# Mutating a nanobody against a Roseburia HPr protein

Target sequence: MNNRWKIVEYYIYTRTKQEDFVLKQVEVLIDAPEKAKKLCHILSGHKGAFDLAKGRYIVDGKSIIGVCTMDLSKPLTLTIHEEDDTVMEEIREFVVKGR

Starting nanobody: EVQLVESGGGLVQPGGSLRLSCAASGFTFNPKIAIHWVRRAPGKGEELVARIYPVVGLTYYADSVKGRFTISADISKNTAYLQMNSLRVEDTAVYYCARSEIPGGPGFSGDVSLHWGQGTLVTVSS

The two are predicted to dock like this:
């Protein structure tokens, strides 16, 4: 079996499973300096992308300087570009209930 | 209808360059829209290669491609690009362009659906 066959099978497989790659999104509250620092530290230990957003403002969740430019008194939307769910357990203390 | 059409894939030798394009239709870029380049290599899972928020300008690169790949967008052409330089055999994959939008409502938790293109094959082989 040659690499061409494997590439074709891979292409067909990924077309039929293109929804497998899924972003996760949660709301977090980091309304104290120590919470913001801890969140950034946790996220920086992961290789994926993490975006913190409120309205039109979006910053790199690994950047403490960027995070501190946000209004931290309100919940922020964290978008997680990592398939490993261990980050969800590590950030659980910051996640707000629904809404 | 949202559509994404990738182009620019092909066969290239190690050390070569390719430029992928992702032509978008059915929406316009706004600050909440991200365009992703995701690749799947034979026998491997999905890897997020790069992401851009075209309006905001925030970018991300996987460690495996930093310094070699550049993501960009031309808002007036509704198109995103991936410039791939110094290509290696391990960059061989089907490359997909995908679109996401940050949900508009507060309190959303869960999986964010992506809109995918059909993919373009990049083969790096001597």
């Amino acid at each position: 079996m040659n690499n061409r066959w494997k590439i074709v099978e891979y292409y067909i497989y990924t077309r039929t499973k293109q929804e497998d790659f899924v972003l996760k999104q949660v709301e977090v509250l980091i309304d104290a300096p120590e919470k913001a620092k801890k969140l950034c530290h946790i996220l920086s230990g992961h290789k994926g992308a993490f975006d913190l957003a409120k309205g039109r403002y979006i910053v790199d969740g690994k950047s403490i300087i960027g995070v501190c430019t946000m209004d931290l008194s309100k919940p922020l939307t964290l978008t997680i570009h990592e398939e490993d769910d261990t980050v969800m357990e590590e950030i659980r203390e910051f996640v707000v209930k629904g809404r | 209808e949202v559509q994404l059409v990738e182009s620019g894939g092909g066969l290239v030798q190690p050390g070569g360059s390719l430029r992928l394009s992702c032509a978008a239709s059915g929406f316009t870029f706004n600050p909440k829209i991200a365009i992703h380049w995701v690749r799947r290599a034979p026998g491997k899972g999905e890897e997020l290669v790069a992401r851009i928020y075209p309006v905001v300008g925030l970018t991300y690169y996987a460690d495996s491609v930093k310094g070699r790949f550049t993501i960009s967008a031309d808002i007036s052409k509704n198109t995103a690009y991936l410039q791939m330089n110094s290509l290696r055999v391990e960059d061989t994959a089907v490359y997909y362009c995908a679109r996401s939008e940050i949900p508009g409502g507060p309190g959303f938790s869960g999986d964010v659906s992506l809109h995918w293109g059909q993919g373009t094959l990049v083969t790096v082989s001597s």

The target is a Roseburia protein annotated as "PTS HPr component phosphorylation site". The nanobody's CDR3 loop runs along target residues Leu23 to Glu27, CDR2 meets the target's Asp51 and Ile58, and the framework covers its Phe21. Numbering is sequential along each chain, not by an antibody scheme. All structures and outcomes here are computational predictions, not measurements.

1. What does P106G/F108Y do to the starting design? Predicted affinity is lower. In the original CDR3, Pro106 grazes target Glu27 and Phe108 rests against target Gln25. The candidate cannot be placed reliably, so contacts offer no explanation.

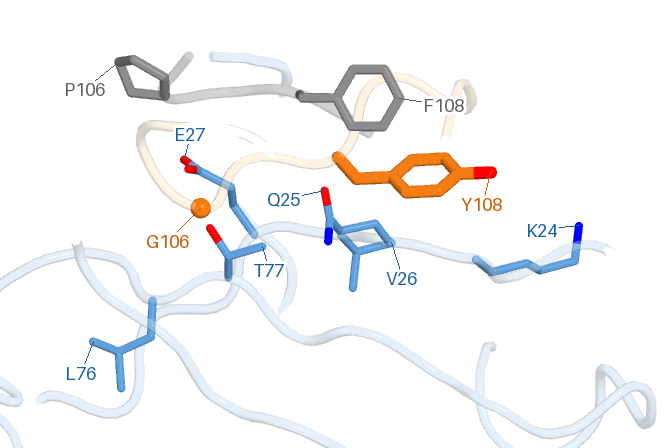
P106G/F108Y on the earlier pose near target Gln25 and Glu27, with old side chains gray, new ones orange and target residues blue. These views use one predicted model apiece and draw its polar contacts as dashes; some don't hold up in repeat predictions, and the text doesn't count them.

2. How does P31S/P106L fare? It is predicted to bind worse than the start. The mutations replace a CDR1 proline lying against target Arg56 and the CDR3 proline near target Glu27. No dependable pose emerges, and either change could be responsible.

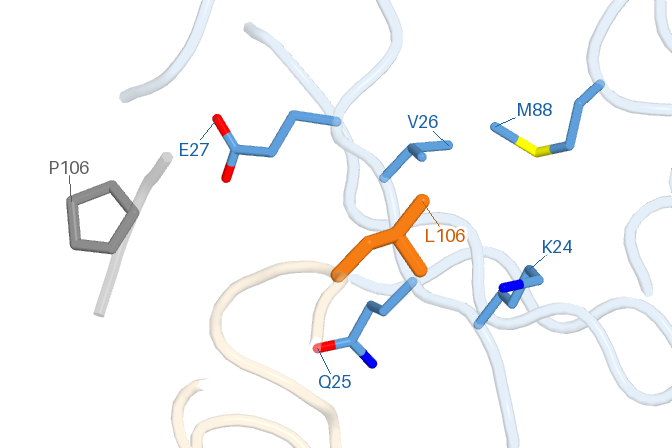
P106L on the earlier pose, near target Gln25, Val26 and Glu27.

3. What about P106E/S113R? Predicted affinity is much higher, and this becomes the running best. The contacts do not explain the gain, since neither new CDR3 residue touches the target consistently. Elsewhere, binder Val112 gains packing against target Lys24, while binder Tyr60 loses its hydrogen bond to the target's Lys47 backbone and binder Asp111 leaves target Val22.

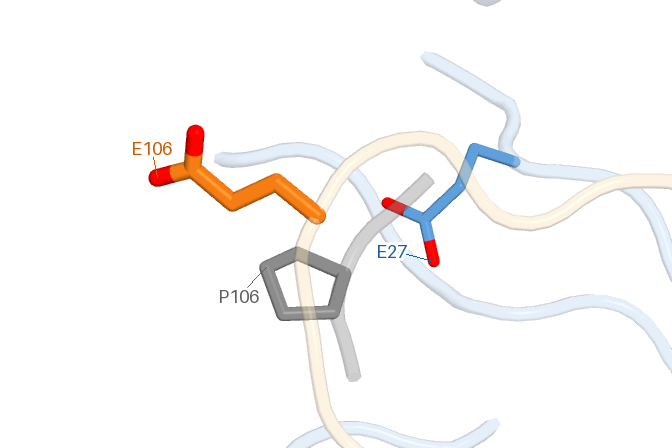
P106E beside target Glu27.

4. What happens with S109Y/G110S? The candidate is predicted to bind far worse than the running best and has no reliable pose. Beforehand, binder Ser109 sits against target Val26, and Gly110 forms a backbone-to-backbone hydrogen bond with target Gln25. Larger side chains may disrupt this close pairing.

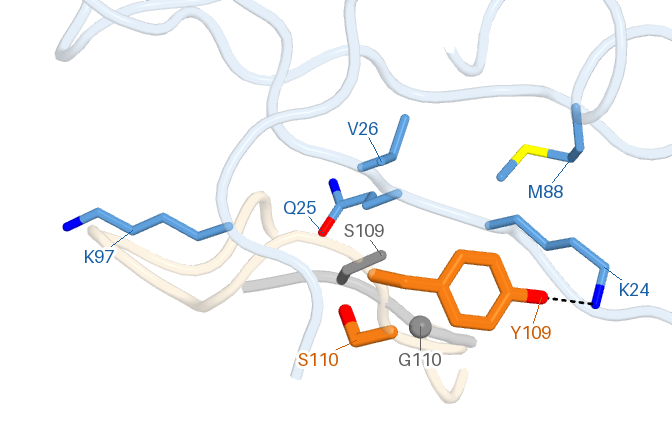
S109Y/G110S near target Lys24, Gln25 and Val26.

5. How does G107D/F108H compare? It is predicted to be deleterious. Binder Gly107 only brushes target Glu27, whereas Asp107 presses a like charge against it, probably causing repulsion. Binder His108 keeps little of the phenylalanine's contact with target Gln25, and binder Pro103 loses its packing there.

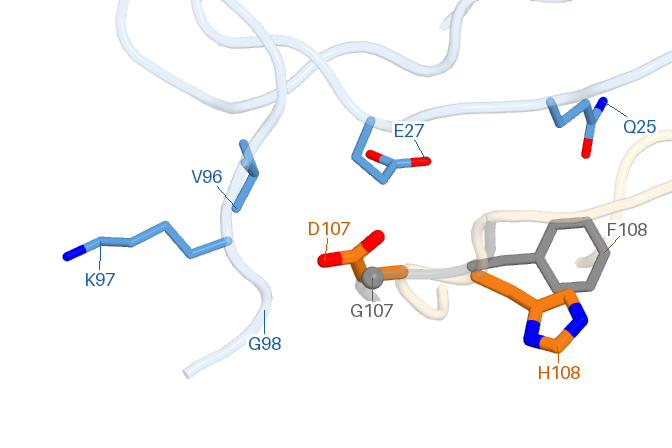
G107D/F108H near target Gln25 and Glu27.

6. What follows from Y53A/V112S? Predicted affinity is much lower. In the running best, Tyr53 hydrogen-bonds to target Asp51 and lies against target Ile58, while Val112 pairs with the target's Leu23 backbone and nestles along Leu23 to Gln25. The candidate's placement is uncertain, but losing a hydrogen-bonding ring and a hydrophobic side chain plausibly weakens both patches.

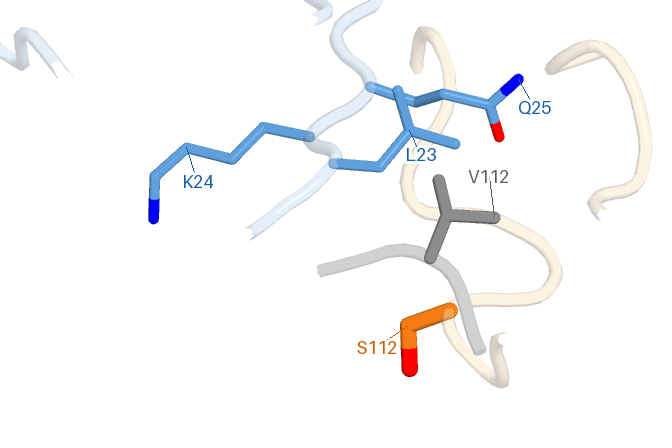
V112S on the earlier pose, beside target Leu23, Lys24 and Gln25.

7. What does R51L/L58Y do in CDR2? This pair is predicted to bind much worse. Binder Leu51 reaches target His81 but cannot replace the arginine's salt bridge to target Asp51. Binder Tyr58 keeps the leucine's contacts with target Ile58, Val59 and Asp60 and adds Asp51. The pose shifts and other contacts fall away, suggesting that the added packing is a poor trade.

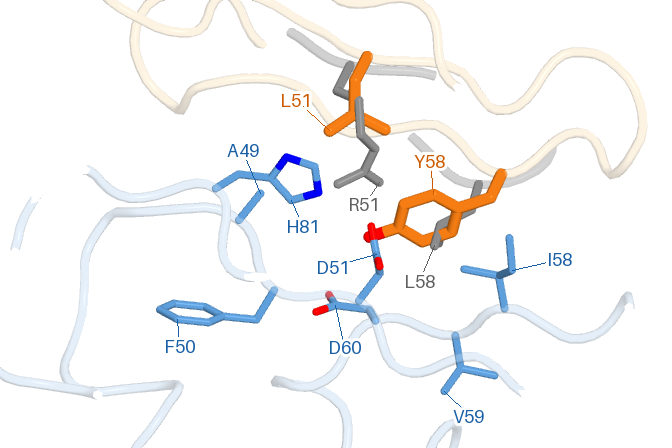
R51L/L58Y near target Asp51, Ile58 and His81.

8. Where does F108Y/D111P lead? It is predicted to bind better and becomes the running best, with P106E/S113R retained. Binder Tyr108 still lies against target Gln25 and adds a hydrogen bond to it through its own backbone. Binder Pro111 gives up the aspartate's salt bridge to target Lys24 and only skims the surface. Proline may steady the loop, but neither mutation can be credited alone, and F108Y was also in the unfavorable first candidate.

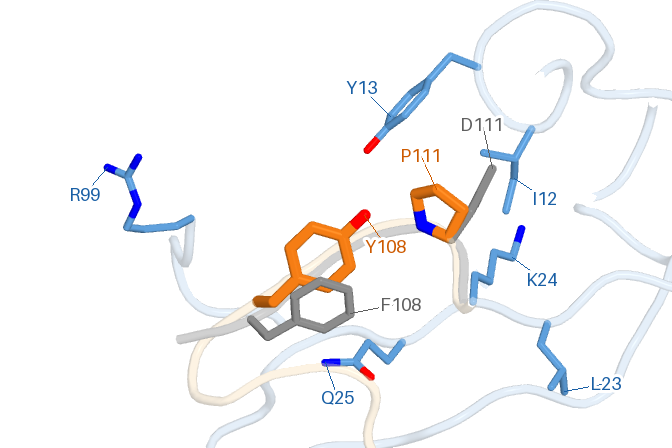
F108Y/D111P near target Leu23, Lys24 and Gln25, with the old binder laid onto the new pose.

9. What is the effect of R51Q/G107D? Predicted affinity is far lower than for the new running best, and no trustworthy pose is found. Binder Arg51 had a salt bridge to target Asp51, and Gly107 paired backbones with target Arg99. Removing a positive charge and adding a negative one may suit this site's acidic residues poorly, as in candidates 5 and 7.

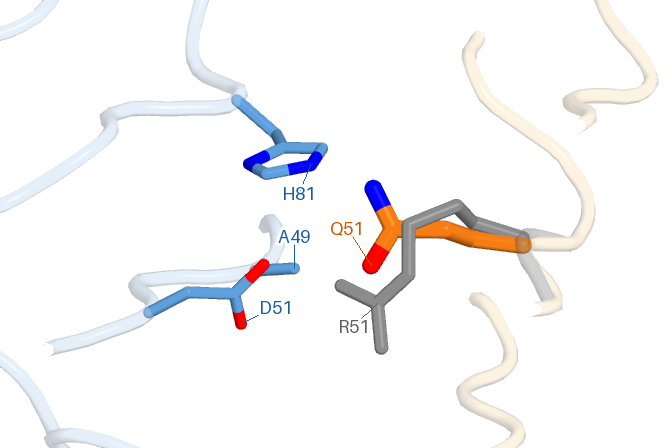
R51Q on the earlier pose, near target Ala49, Asp51 and His81.

10. How does Y53P/P103M turn out? It is predicted to be strongly deleterious. Proline cannot reproduce binder Tyr53's side-chain contacts with target Asp51 and Ile58, and methionine may fit poorly where binder Pro103 meets target Ala53 and Thr77. Without a reliable pose, both explanations are tentative.

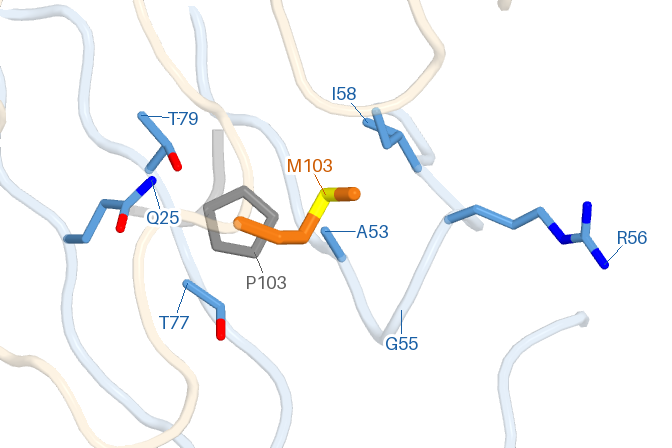
P103M near target Gln25, Ala53 and Thr77.

11. And G104Y/G110Y? The candidate is predicted to bind far worse. Both binder glycines hydrogen-bond to target Gln25 through their backbones. Two bulky rings could distort the loop around that residue, though the new arrangement cannot be modelled with confidence.

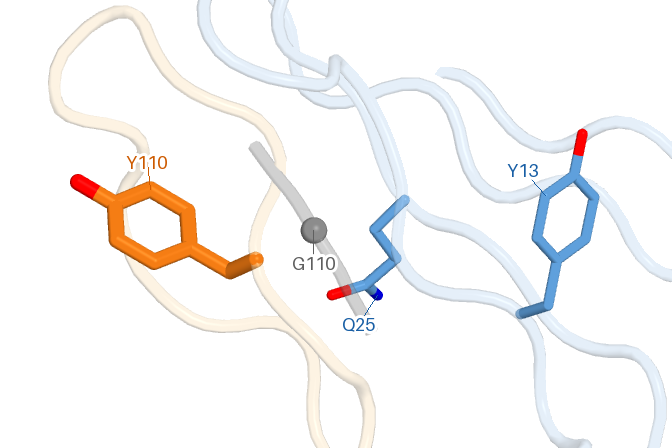
G110Y near target Tyr13 and Gln25.

12. What comes of G104L/Y108R? Predicted affinity is sharply lower. Both binder positions keep their backbone hydrogen bonds to target Gln25, but packing against it passes from Tyr108 to Leu104, and the pose shifts. Those hydrogen bonds alone seem insufficient to preserve the fit.

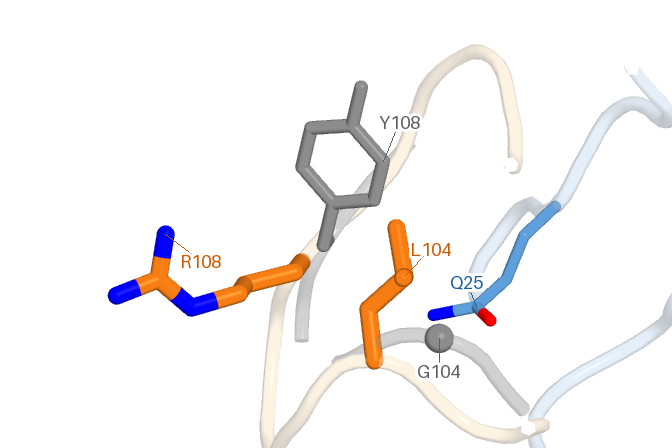
G104L/Y108R around target Gln25, with the old binder laid onto the new pose.

13. How does the design respond to I102Y/P111A? It is predicted to bind much worse. Binder Ile102 rests on target Thr79, whereas Tyr102 meets target Ala53 and Ile58 and hydrogen-bonds to the Gly55 backbone. Binder Ala111, like the proline, makes scant contact. As the pose shifts, binder Gly107 gains a hydrogen bond to target Glu27, Ser109 loses one, and Val112 leaves target Lys24. Either the larger ring or a looser loop might be responsible.

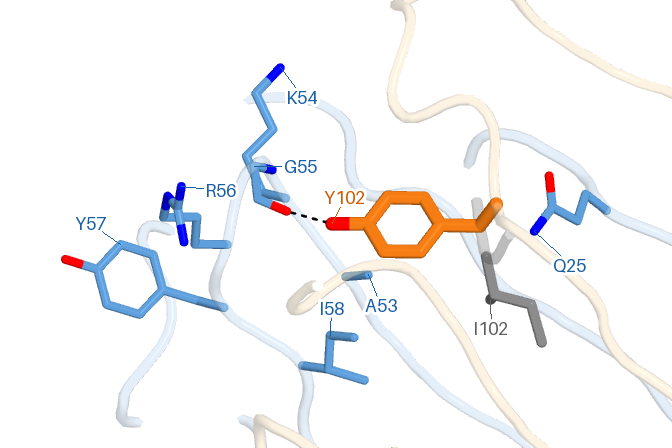
I102Y near target Ala53, Gly55 and Ile58, with the old binder laid onto the new pose.

14. What does P103V/S109V bring? It is predicted to be neutral and is not carried forward. Binder Val103 trades packing against target Ala53 and Thr77 for a backbone hydrogen bond to target Gln25. Binder Val109 trades a hydrogen bond to target Glu27 for packing against Val26. The pose shifts and binder Glu46 gains a hydrogen bond to the target's Asp20 backbone, so gains and losses may cancel.

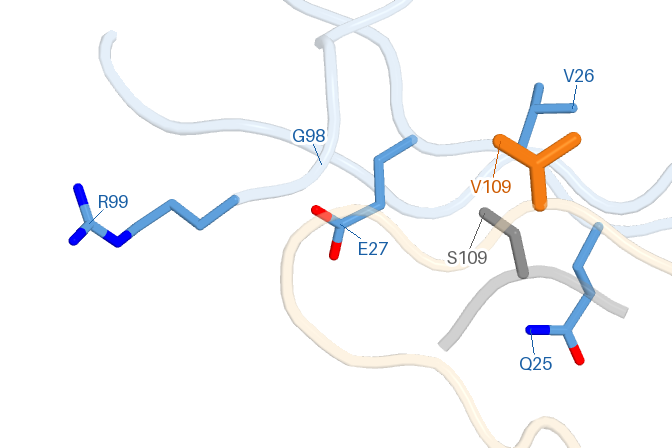
S109V near target Val26, Glu27 and Arg99.

15. How about S109Y/P111D? Predicted affinity is much lower. In a shifted pose, binder Asp111 restores the salt bridge to target Lys24 and touches Val22, while binder Ile102 picks up target Ile58. Binder Tyr109 lies against target Val26 but lacks the serine's hydrogen bond to target Glu27. Candidate 14 tolerates a similar exchange, so tyrosine's bulk or the missing proline seems a likelier cause.

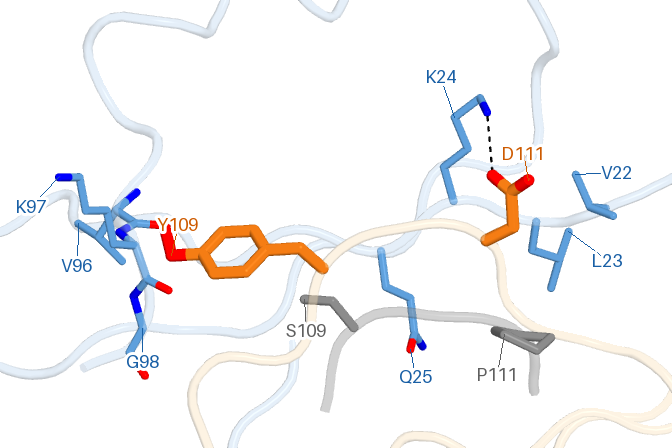
S109Y/P111D near target Val22, Lys24 and Gln25.

16. What results from P111R/R113S? The pair is predicted to be highly deleterious. Binder Arg111 reaches target Val22, unlike the proline, while position 113 still has no lasting contact. The pose moves and binder Ile102 gains target Ile58, but binder Tyr60 and Ser109 lose hydrogen bonds and Tyr108 loses its packing against target Gln25. The replaced residues may support the interface indirectly.

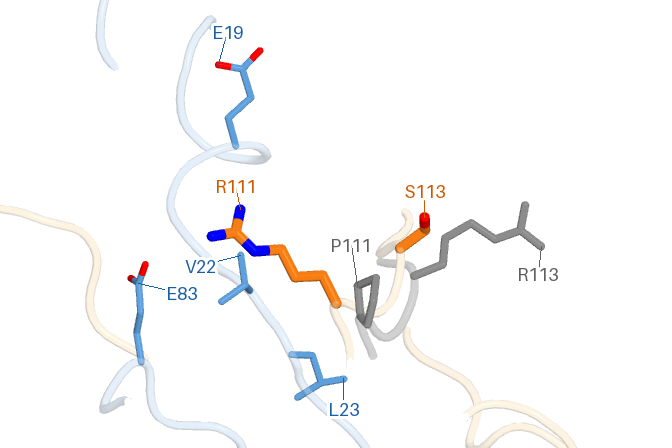
P111R/R113S near target Val22 and Leu23, with the old binder laid onto the new pose.

The best design overall is candidate 8, carrying P106E/F108Y/D111P/S113R. It is predicted to bind far better than the start, with moderate confidence in its modelled interface.

Final sequence: EVQLVESGGGLVQPGGSLRLSCAASGFTFNPKIAIHWVRRAPGKGEELVARIYPVVGLTYYADSVKGRFTISADISKNTAYLQMNSLRVEDTAVYYCARSEIPGGEGYSGPVRLHWGQGTLVTVSS

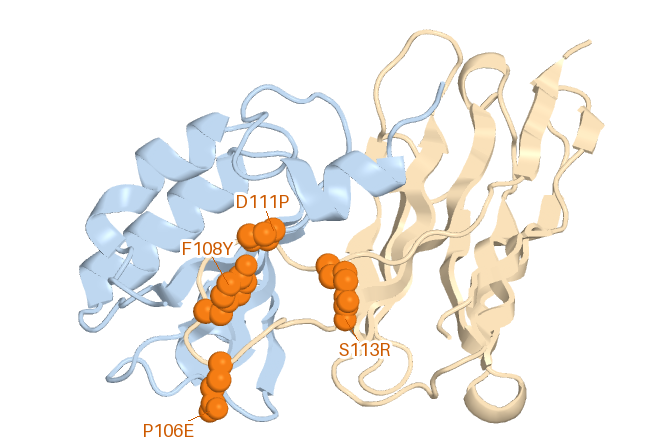
The final complex, with the target pale blue, the binder pale orange and side chains that differ from the start as orange spheres.

For this target, the predictions favor a CDR3 that pairs backbones with target Leu23 and Gln25, using a hydrophobic Val112 and a small Gly110, with an aromatic residue at binder position 108 against Gln25. In CDR2, they favor a positive Arg51 and a hydrogen-bonding Tyr53 ring facing target Asp51. Binder Val38, Leu48, Leu114 and Trp116 give target Phe21 a hydrophobic cover, though no candidate tests them. Binder Glu106, Pro111 and Arg113 accompany the predicted gains despite little direct contact.

Because the mutations come in pairs, these individual preferences remain inferences. With that limit, the predictions argue against bulky replacements for binder Gly104 and Gly110, tyrosine at 102 or 109, aspartate at 107, and removing either side chain that bonds to target Asp51.